# Substitutions in a minibinder against DndE

The binder covers a largely helical surface of DndE, a DNA sulfur modification protein from Gammaproteobacteria. The patch mixes aromatic and aliphatic side chains with basic ones, and the 88-residue binder meets it mainly through its first and third helices.

Target sequence, possibly one domain of the protein: MVIDKVYVSEKGKKQLSRLKAKTGISQWNHLCRWAYCLSLKELSIPPFEDIVTDSSIEMTWQTFAGQHHEVYFSLLKTRLKNDGIEVNDENLKLYFKLHLHRGISYLVKKVTSIDSLMTLN

Starting binder: MKFDRRDIEELVNAMLILQQILFLREQAEGDEEMRKLARKLLKQLLKALKSGGDDGDELFKLLEKMVEDFLENEEEDDDFDEDDDDDD

Predicted structure:
Amino acid sequence: MVIDKVYVSEKGKKQLSRLKAKTGISQWNHLCRWAYCLSLKELSIPPFEDIVTDSSIEMTWQTFAGQHHEVYFSLLKTRLKNDGIEVNDENLKLYFKLHLHRGISYLVKKVTSIDSLMTLN
Amino acid sequence: MKFDRRDIEELVNAMLILQQILFLREQAEGDEEMRKLARKLLKQLLKALKSGGDDGDELFKLLEKMVEDFLENEEEDDDFDEDDDDDD
């Protein structure tokens, strides 16, 4: 698996903790799936950032994506192709990290309560 | 609802809608009317995904299968891992 583990920055963990409080969702992986998809919807390419993933949050790709993990990986590959970014191992790892963390920031800004999740379109 | 099967934004929209429906289903514990609504919404999403034609887009086919799997596994397909949020 090109992406073996999913890691989150300390800033990202604090944002996810706020999301747990606002939504009552207790699972890191579920919140990360919402975040990831939200960033993938954004038209702009996530700007490069040297994200240091220094938090205690670490999960396997399969834990992050669940039993339909191929869908989440294929979404990333398709997004890179559409952005004109070469689909290789280095770019997949980099842009997953960028999309995940941008998505966490977007999600925490958009979500004020559990009902906010139902209106993210 | 119809999706343009060649547009990544539409694929991601379908994923977000799926996540919303699954969240609704999770909140519906003990509420039979809410569970029926979530199931109806999953069927509507699947119909919308299939109505996009047969252009051979593999990612849309994977998403169709994902929705079908959730329709089959209403009780036991909760990918809930309490022990994974802090792996010491």
């Amino acid at each position: 698996m090109v992406i073996d583990k999913v890691y989150v920055s300390e800033k990202g963990k604090k944002q996810l903790s706020r999301l747990k409080a606002k939504t009552g969702i207790s699972q890191w992986n579920h919140l990360c799936r919402w975040a990831y998809c939200l960033s993938l919807k954004e038209l702009s390419i996530p700007p490069f950032e040297d994200i240091v993933t220094d938090s205690s949050i670490e999960m396997t790709w399969q834990t992050f994506a669940g039993q339909h993990h191929e869908v989440y990986f294929s979404l990333l590959k398709t997004r890179l192709k559409n952005d004109g970014i070469e689909v290789n191992d280095e770019n997949l790892k980099l842009y997953f990290k960028l999309h995940l963390h941008r998505g966490i920031s977007y999600l925490v800004k958009k979500v004020t309560s559990i009902d906010s999740l139902m209106t993210l379109n | 609802m119809k999706f343009d099967r060649r547009d990544i934004e539409e694929l991601v929209n379908a994923m977000l809608i799926l996540q919303q429906i699954l969240f609704l289903r999770e909140q519906a514990e003990g509420d039979e009317e809410m569970r029926k609504l979530a199931r109806k919404l999953l069927k509507q999403l699947l119909k919308a995904l299939k109505s996009g034609g047969d252009d051979g887009d593999e990612l849309f086919k994977l998403l169709e299968k994902m929705v079908e799997d959730f329709l089959e596994n209403e009780e036991e397909d909760d990918d809930f891992d309490e022990d994974d949020d802090d792996d010491d």

Every structure and binding outcome here is computed, and none is measured. At the start, the binder's first helix reaches target residues including W34, C37, L75 and M118, while its third lies against target H68, V71, S74 and L75. Each trial alters the incumbent, the best binder so far, and is compared with it.

## Trial 1: I8F

As far as binding the target goes, I8F is predicted to be beneficial. In the first helix, isoleucine touches target T78 and N82. Phenylalanine keeps T78 and trades N82 for L40, L75 and R79, so the larger ring probably fills a mostly nonpolar recess more completely. F8 enters the incumbent.

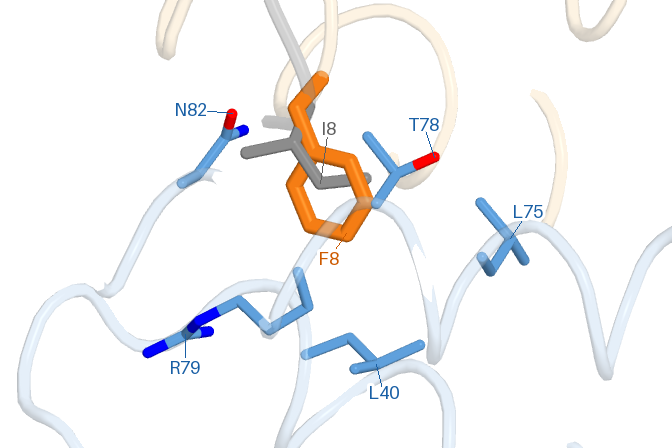
I8F beside target L40, L75, T78, R79 and N82, with the old side chain gray, the new one orange and target residues blue. These views use one predicted model apiece and draw its polar contacts as dashes; the description keeps to bonds found in a majority of the models.

## Trial 2: M66L

Relative to the incumbent, M66L greatly weakens the predicted association. Methionine in the third helix lies against target H68, V71 and Y72, whereas leucine reaches only H68. Binder D69 also loses its hydrogen bond to H68. A shorter, branched side chain may fit here less well than flexible methionine, which stays.

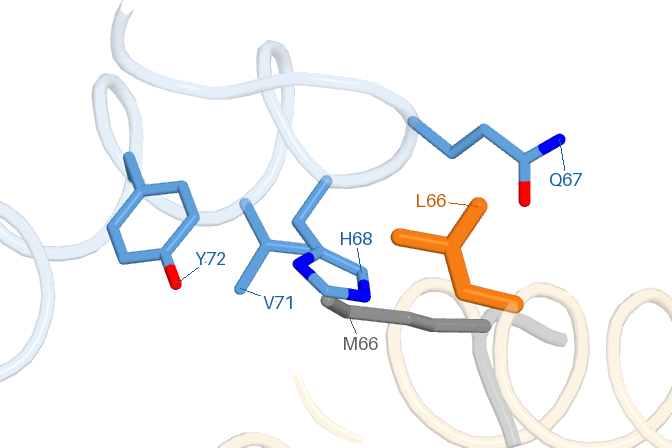
M66L with target Q67, H68, V71 and Y72.

## Trial 3: E26D

Per the model, E26D probably leaves recognition of the target intact. The shorter acid gives up the first-helix glutamate's hydrogen bond to target Q27, while binder F23 and L24 pick up target M118. Either that bond matters little or the new contacts offset it. The incumbent keeps E26.

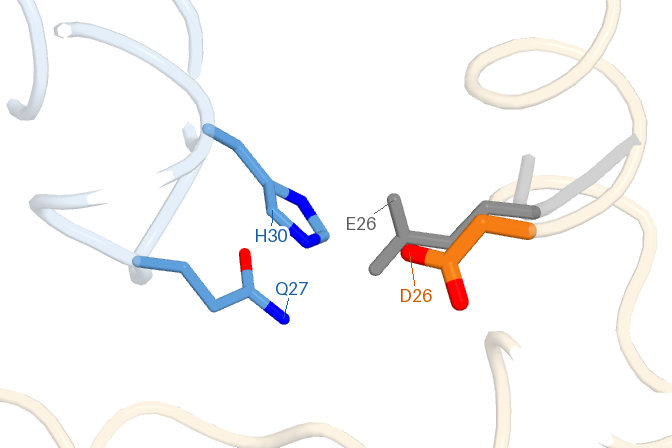
E26D with target Q27 and H30.

## Trial 4: Q20K

Q20K improves predicted binding. Glutamine in the first helix touches target M118 and hydrogen bonds to N121 and the L117 backbone. Lysine lies along target W34 and M118 and bonds to the backbone of M118 and L120. Its hydrocarbon stem probably suits the nonpolar side chains while its amine reaches carbonyls near the end of the target chain. K20 is carried forward.

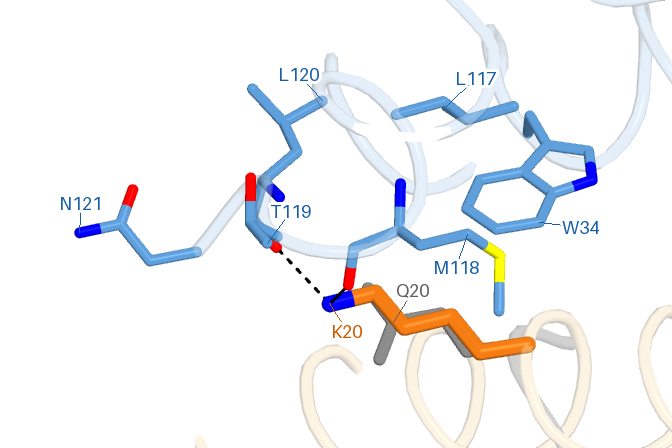
Q20K with target W34 and L117 through N121.

## Trial 5: L16F

Swap in L16F and the design is expected to be a weaker binder. Leucine, midway along the first helix, touches target C37, and phenylalanine adds W34 and L38. The wider contact does not explain the setback. The incumbent is unchanged.

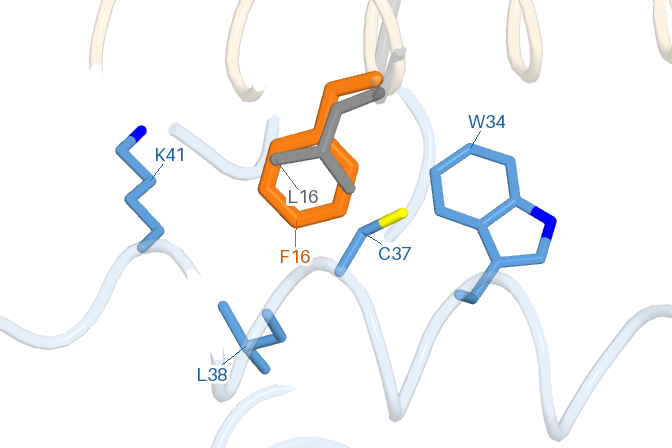
L16F with target W34, C37, L38 and K41.

## Trial 6: F3M, L16F, Q19L, L22E

As far as binding goes, F3M, L16F, Q19L and L22E together are predicted to be beneficial. M3, in the opening loop, keeps target T78 and adds a hydrogen bond from its backbone to N82. F16 contacts target W34, C37, L38 and N121. L19 still lies against target R33 and W34, without glutamine's bond to the R33 backbone. E22 forms a salt bridge with R33, where leucine had no lasting contact.

No single substitution can take the credit. Since L16F alone is unfavorable, it either depends on its new neighbors or is outweighed by their gains. All four enter the incumbent.

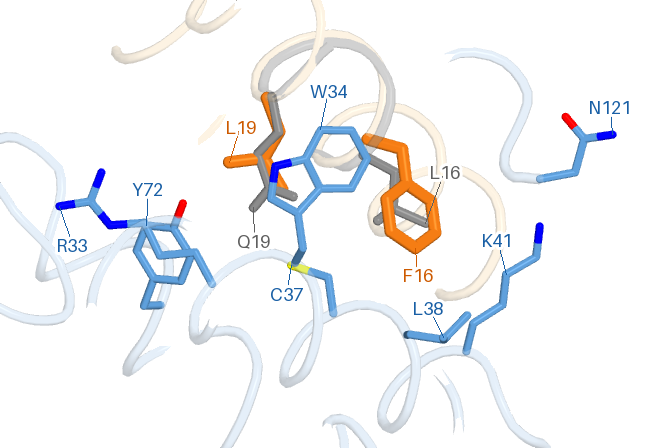
L16F and Q19L with target R33, W34, C37, L38, K41, Y72 and N121.

## Trial 7: F23H

Relative to the incumbent, F23H does not appreciably alter the predicted association. Histidine meets the same target residues as phenylalanine: I25, I114 and M118. This first-helix position appears to tolerate a smaller, more polar ring. F23 stays.

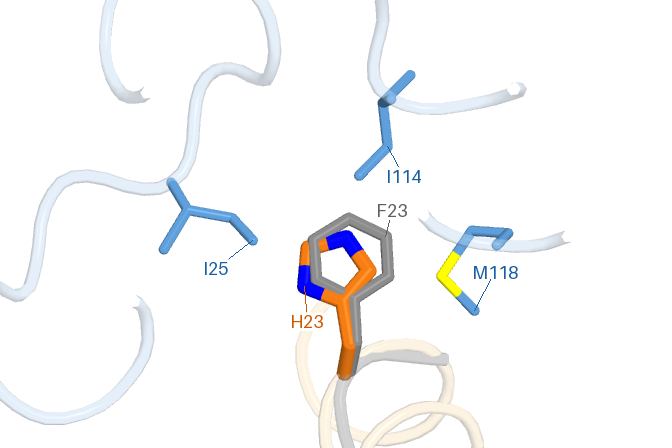
F23H with target I25, I114 and M118.

## Trial 8: K2A, L11M, L62K, D69K

Per the model, K2A, L11M, L62K and D69K together probably impair recognition severely. A2 keeps target N82 but loses K81, and M11 only grazes target L75. In the third helix, K62 makes glancing contacts where leucine rested on target E70, and K69 loses aspartate's hydrogen bond to target H68. The salt bridge from binder E58 to target K77 also goes. Frayed third-helix contacts are a plausible cause, though none is isolated. The set is dropped.

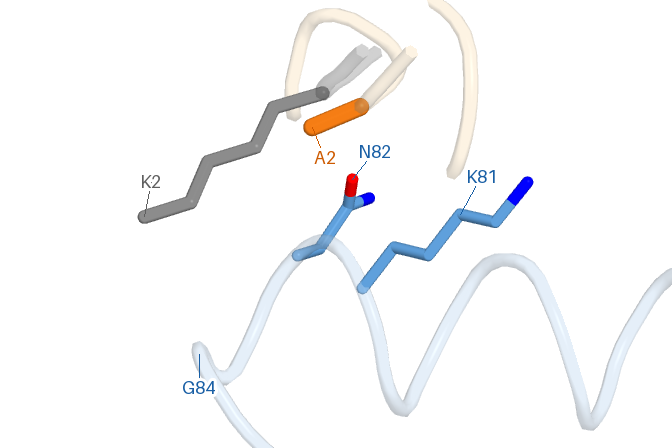
K2A with target K81, N82 and G84.

## Trial 9: A28G

A28G weakens predicted binding. Neither residue at this loop position holds a contact with the target. Elsewhere, contacts shift both ways: binder L11 gains target L75, for instance, while binder F23 loses target M118. Glycine may loosen the loop after the first helix, an indirect effect at most. A28 remains.

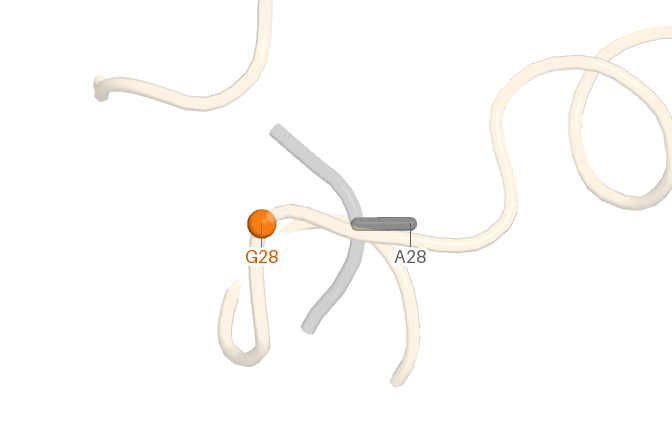
A28G, with no target residue near enough to draw.

## Trial 10: I17S

Swap in I17S and the modelled binder ends up weaker. Position 17 is in the first helix but engages the target in neither form. Even so, binder E9, F16 and E58 lose contact with target K41, N121 and K77, respectively. Isoleucine may support the binder's own fold in a way that small, polar serine cannot. It is retained.

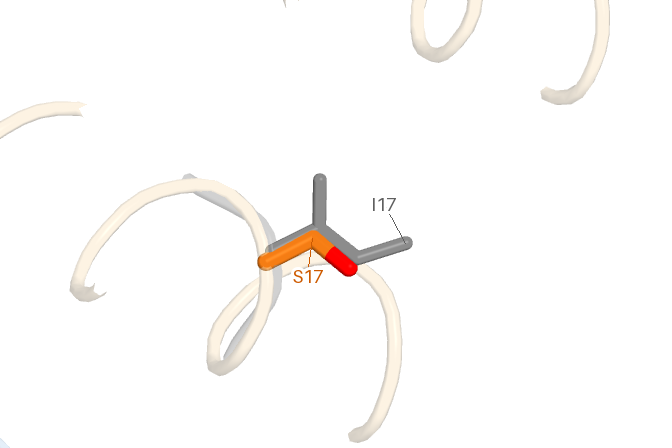
I17S, with no target residue within drawing range.

## Trial 11: M3K, E9Q, M66L, D69K

For binding the target, M3K, E9Q, M66L and D69K together are predicted to be highly detrimental. K3 loses methionine's hold on target T78 and N82. Q9 keeps target K41, adding a bond to its backbone and contact with L43. L66 retains target H68 and V71 this time, but K69 loses the H68 hydrogen bond. M66L is already costly alone, so the others' shares are unknown. None is kept.

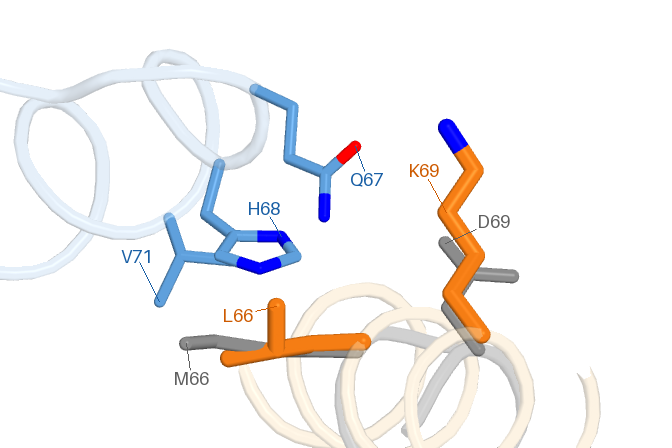
M66L and D69K with target Q67, H68 and V71.

## Trial 12: K2A, F23R, L62Q, M66L

Relative to the incumbent, K2A, F23R, L62Q and M66L greatly weaken the computed association. A2 merely brushes target K81 and N82. R23 keeps target I25, I114 and M118, though it brings a charge to nonpolar surroundings. Q62 trades contact with target E70 for a hydrogen bond to S74, and L66 keeps methionine's partners. The contacts do little to explain so large a drop, and M66L is again a suspect. The incumbent stands.

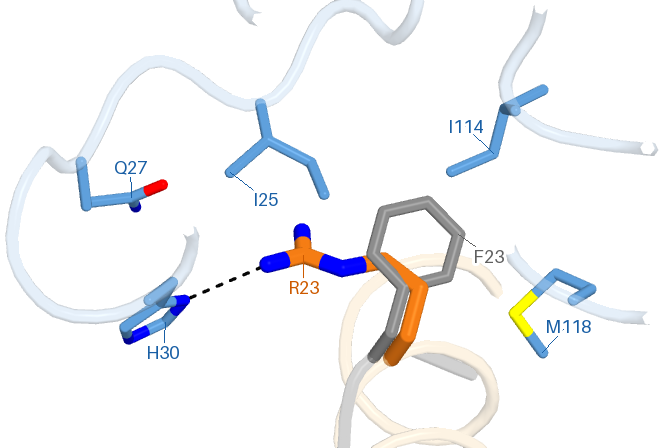
F23R with target I25, Q27, H30, I114 and M118.

## Trial 13: L19Q, L24M, E58D, L59F

Per the model, L19Q, L24M, E58D and L59F together probably do serious harm to recognition. Q19 adds hydrogen bonds to target W34 and Y72, and M24 sits more firmly on target M118. In the third helix, however, D58 loses the salt bridge to target K77, and F59 touches V71 instead of leucine's S74, L75 and T78. Those losses may outweigh the first-helix gains. The set is discarded.

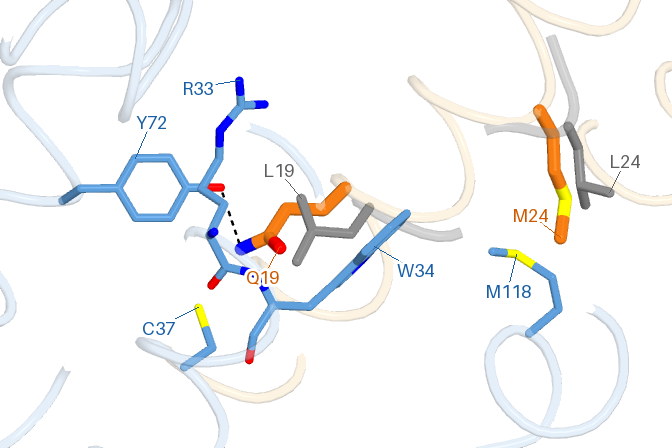
L19Q and L24M with target R33, W34, C37, Y72 and M118.

## Trial 14: M66L

M66L, tested alone on the current incumbent, sharply weakens predicted binding. Leucine keeps target H68 but loses V71, and the links from binder D69 to target H68 and binder E58 to target K77 break. Because leucine keeps V71 in other poorly performing variants, a subtler misfit of the third helix seems likelier than one missing contact. M66 stays.

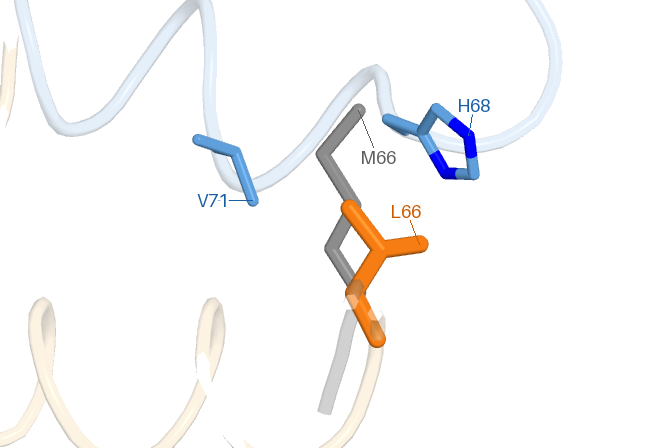
M66L with target H68 and V71.

## Trial 15: F16L, F23Q, E58K, M66L

Swap in F16L, F23Q, E58K and M66L and the design is expected to be a far weaker binder. L16 keeps target W34 and C37 but loses L38 and N121. Q23 and L66 retain their predecessors' partners. K58 forfeits the salt bridge to target K77 and may be repelled by it. With M66L present, the cost of the rest cannot be separated. All are dropped.

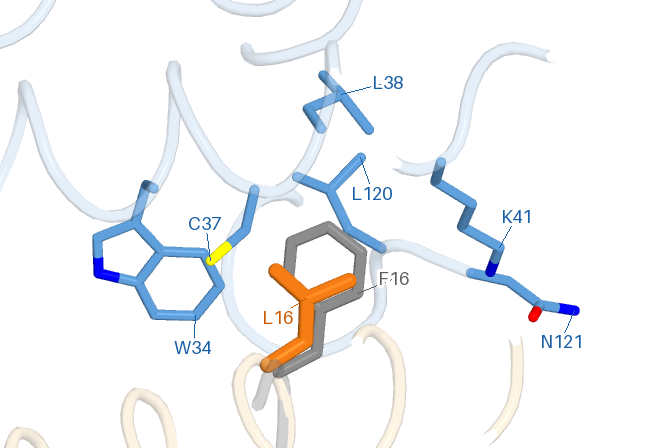
F16L with target W34, C37, L38, K41, L120 and N121.

## Trial 16: M15E, K20R, L59F, L62A

As far as binding goes, M15E, K20R, L59F and L62A together are predicted to be strongly detrimental. E15 keeps target V71 and Y72 but loses C37 and L75, placing an acid on a nonpolar patch. R20 preserves lysine's contacts and adds a bond to the target's L117 backbone. F59 and A62 both lose hold of the target. Lost nonpolar packing on both helices is a likely cause, and the incumbent is kept.

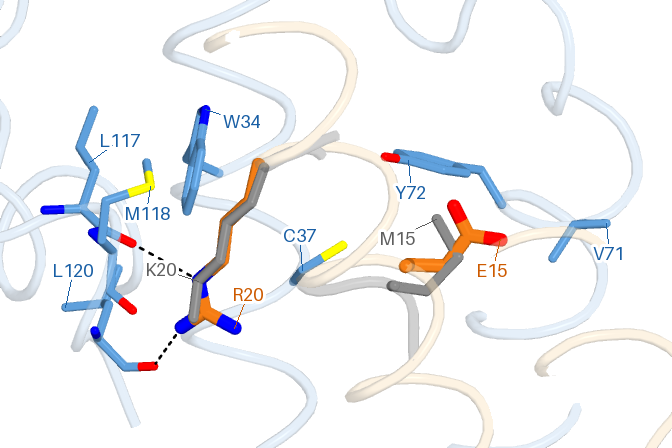
K20R and M15E with target W34, C37, V71, Y72, L117, M118 and L120.

## Trial 17: L24I

Relative to the incumbent, L24I leaves the predicted association about the same. This first-helix leucine only skims target M118, and isoleucine makes no lasting contact, so there is apparently little to lose. L24 stays.

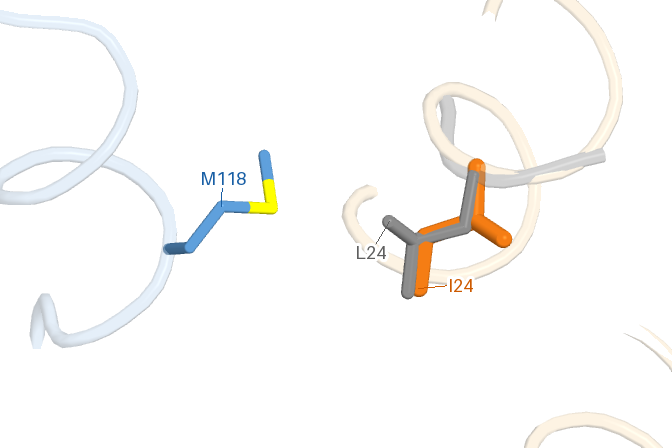
L24I with target M118.

## Trial 18: V12P, F16E, L19K, L59M

Per the model, V12P, F16E, L19K and L59M together probably impair recognition drastically. The binder cannot be placed reliably, so no new contacts can be read. In the incumbent, V12, F16 and L19 cover target R33, W34, C37, L38 and K41, and L59 rests near target L75. Proline may disrupt the first helix, while the new charges would face a largely nonpolar surface. The set is rejected.

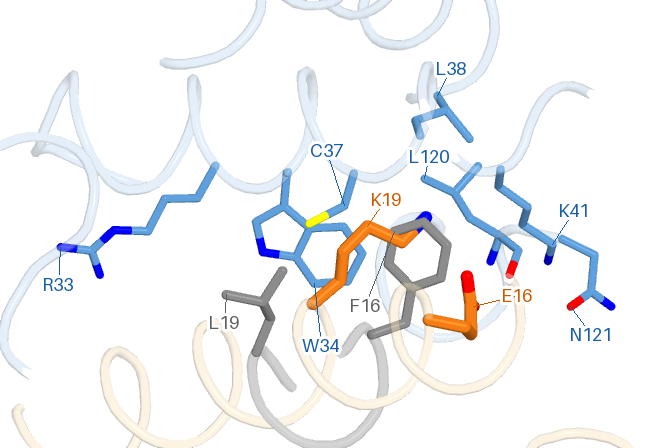
L19K and F16E with target R33, W34, C37, L38, K41, L120 and N121.

## The resulting binder

The best design is the one from trial 6, carrying F3M, I8F, L16F, Q19L, Q20K and L22E. It is predicted to bind far better than the start, with a confidently modelled interface.

Final sequence: MKMDRRDFEELVNAMFILLKIEFLREQAEGDEEMRKLARKLLKQLLKALKSGGDDGDELFKLLEKMVEDFLENEEEDDDFDEDDDDDD

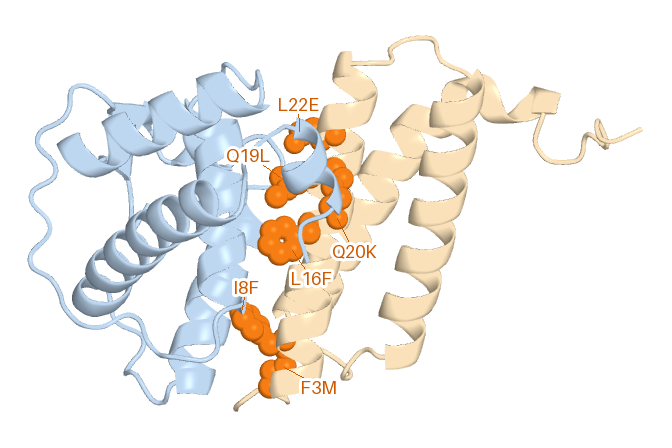
The final complex, with the target pale blue, the binder pale orange and side chains that differ from the start as orange spheres.

## What this target wants

The predictions favor a nonpolar face on the binder's first helix, flanked by polar contacts. The best-supported choices are phenylalanine at 8, against target L40, L75, T78 and R79, and lysine at 20, reaching past target W34 to the backbone of M118 and L120. Binder V12, M15, F16 and L19 cover the area around target W34 and C37, although F16 is favored only in combination with M3, L19 and the E22 salt bridge to target R33. Position 23 accepts phenylalanine or histidine, and conservative changes at 24 and 26 matter little.

On the third helix, the predictions favor methionine at 66, beside target H68 and V71. Combined trials also suggest, less firmly, keeping leucine at 59 and 62, glutamate at 58 for target K77, and aspartate at 69 for target H68.

They argue against leucine at 66, and against serine at 17 or glycine at 28, even though those two sit outside the interface. Proline or charges within the nonpolar stretch from 12 to 19 also look risky, on the evidence of combined substitutions. Additional contacts alone do not guarantee better predicted binding.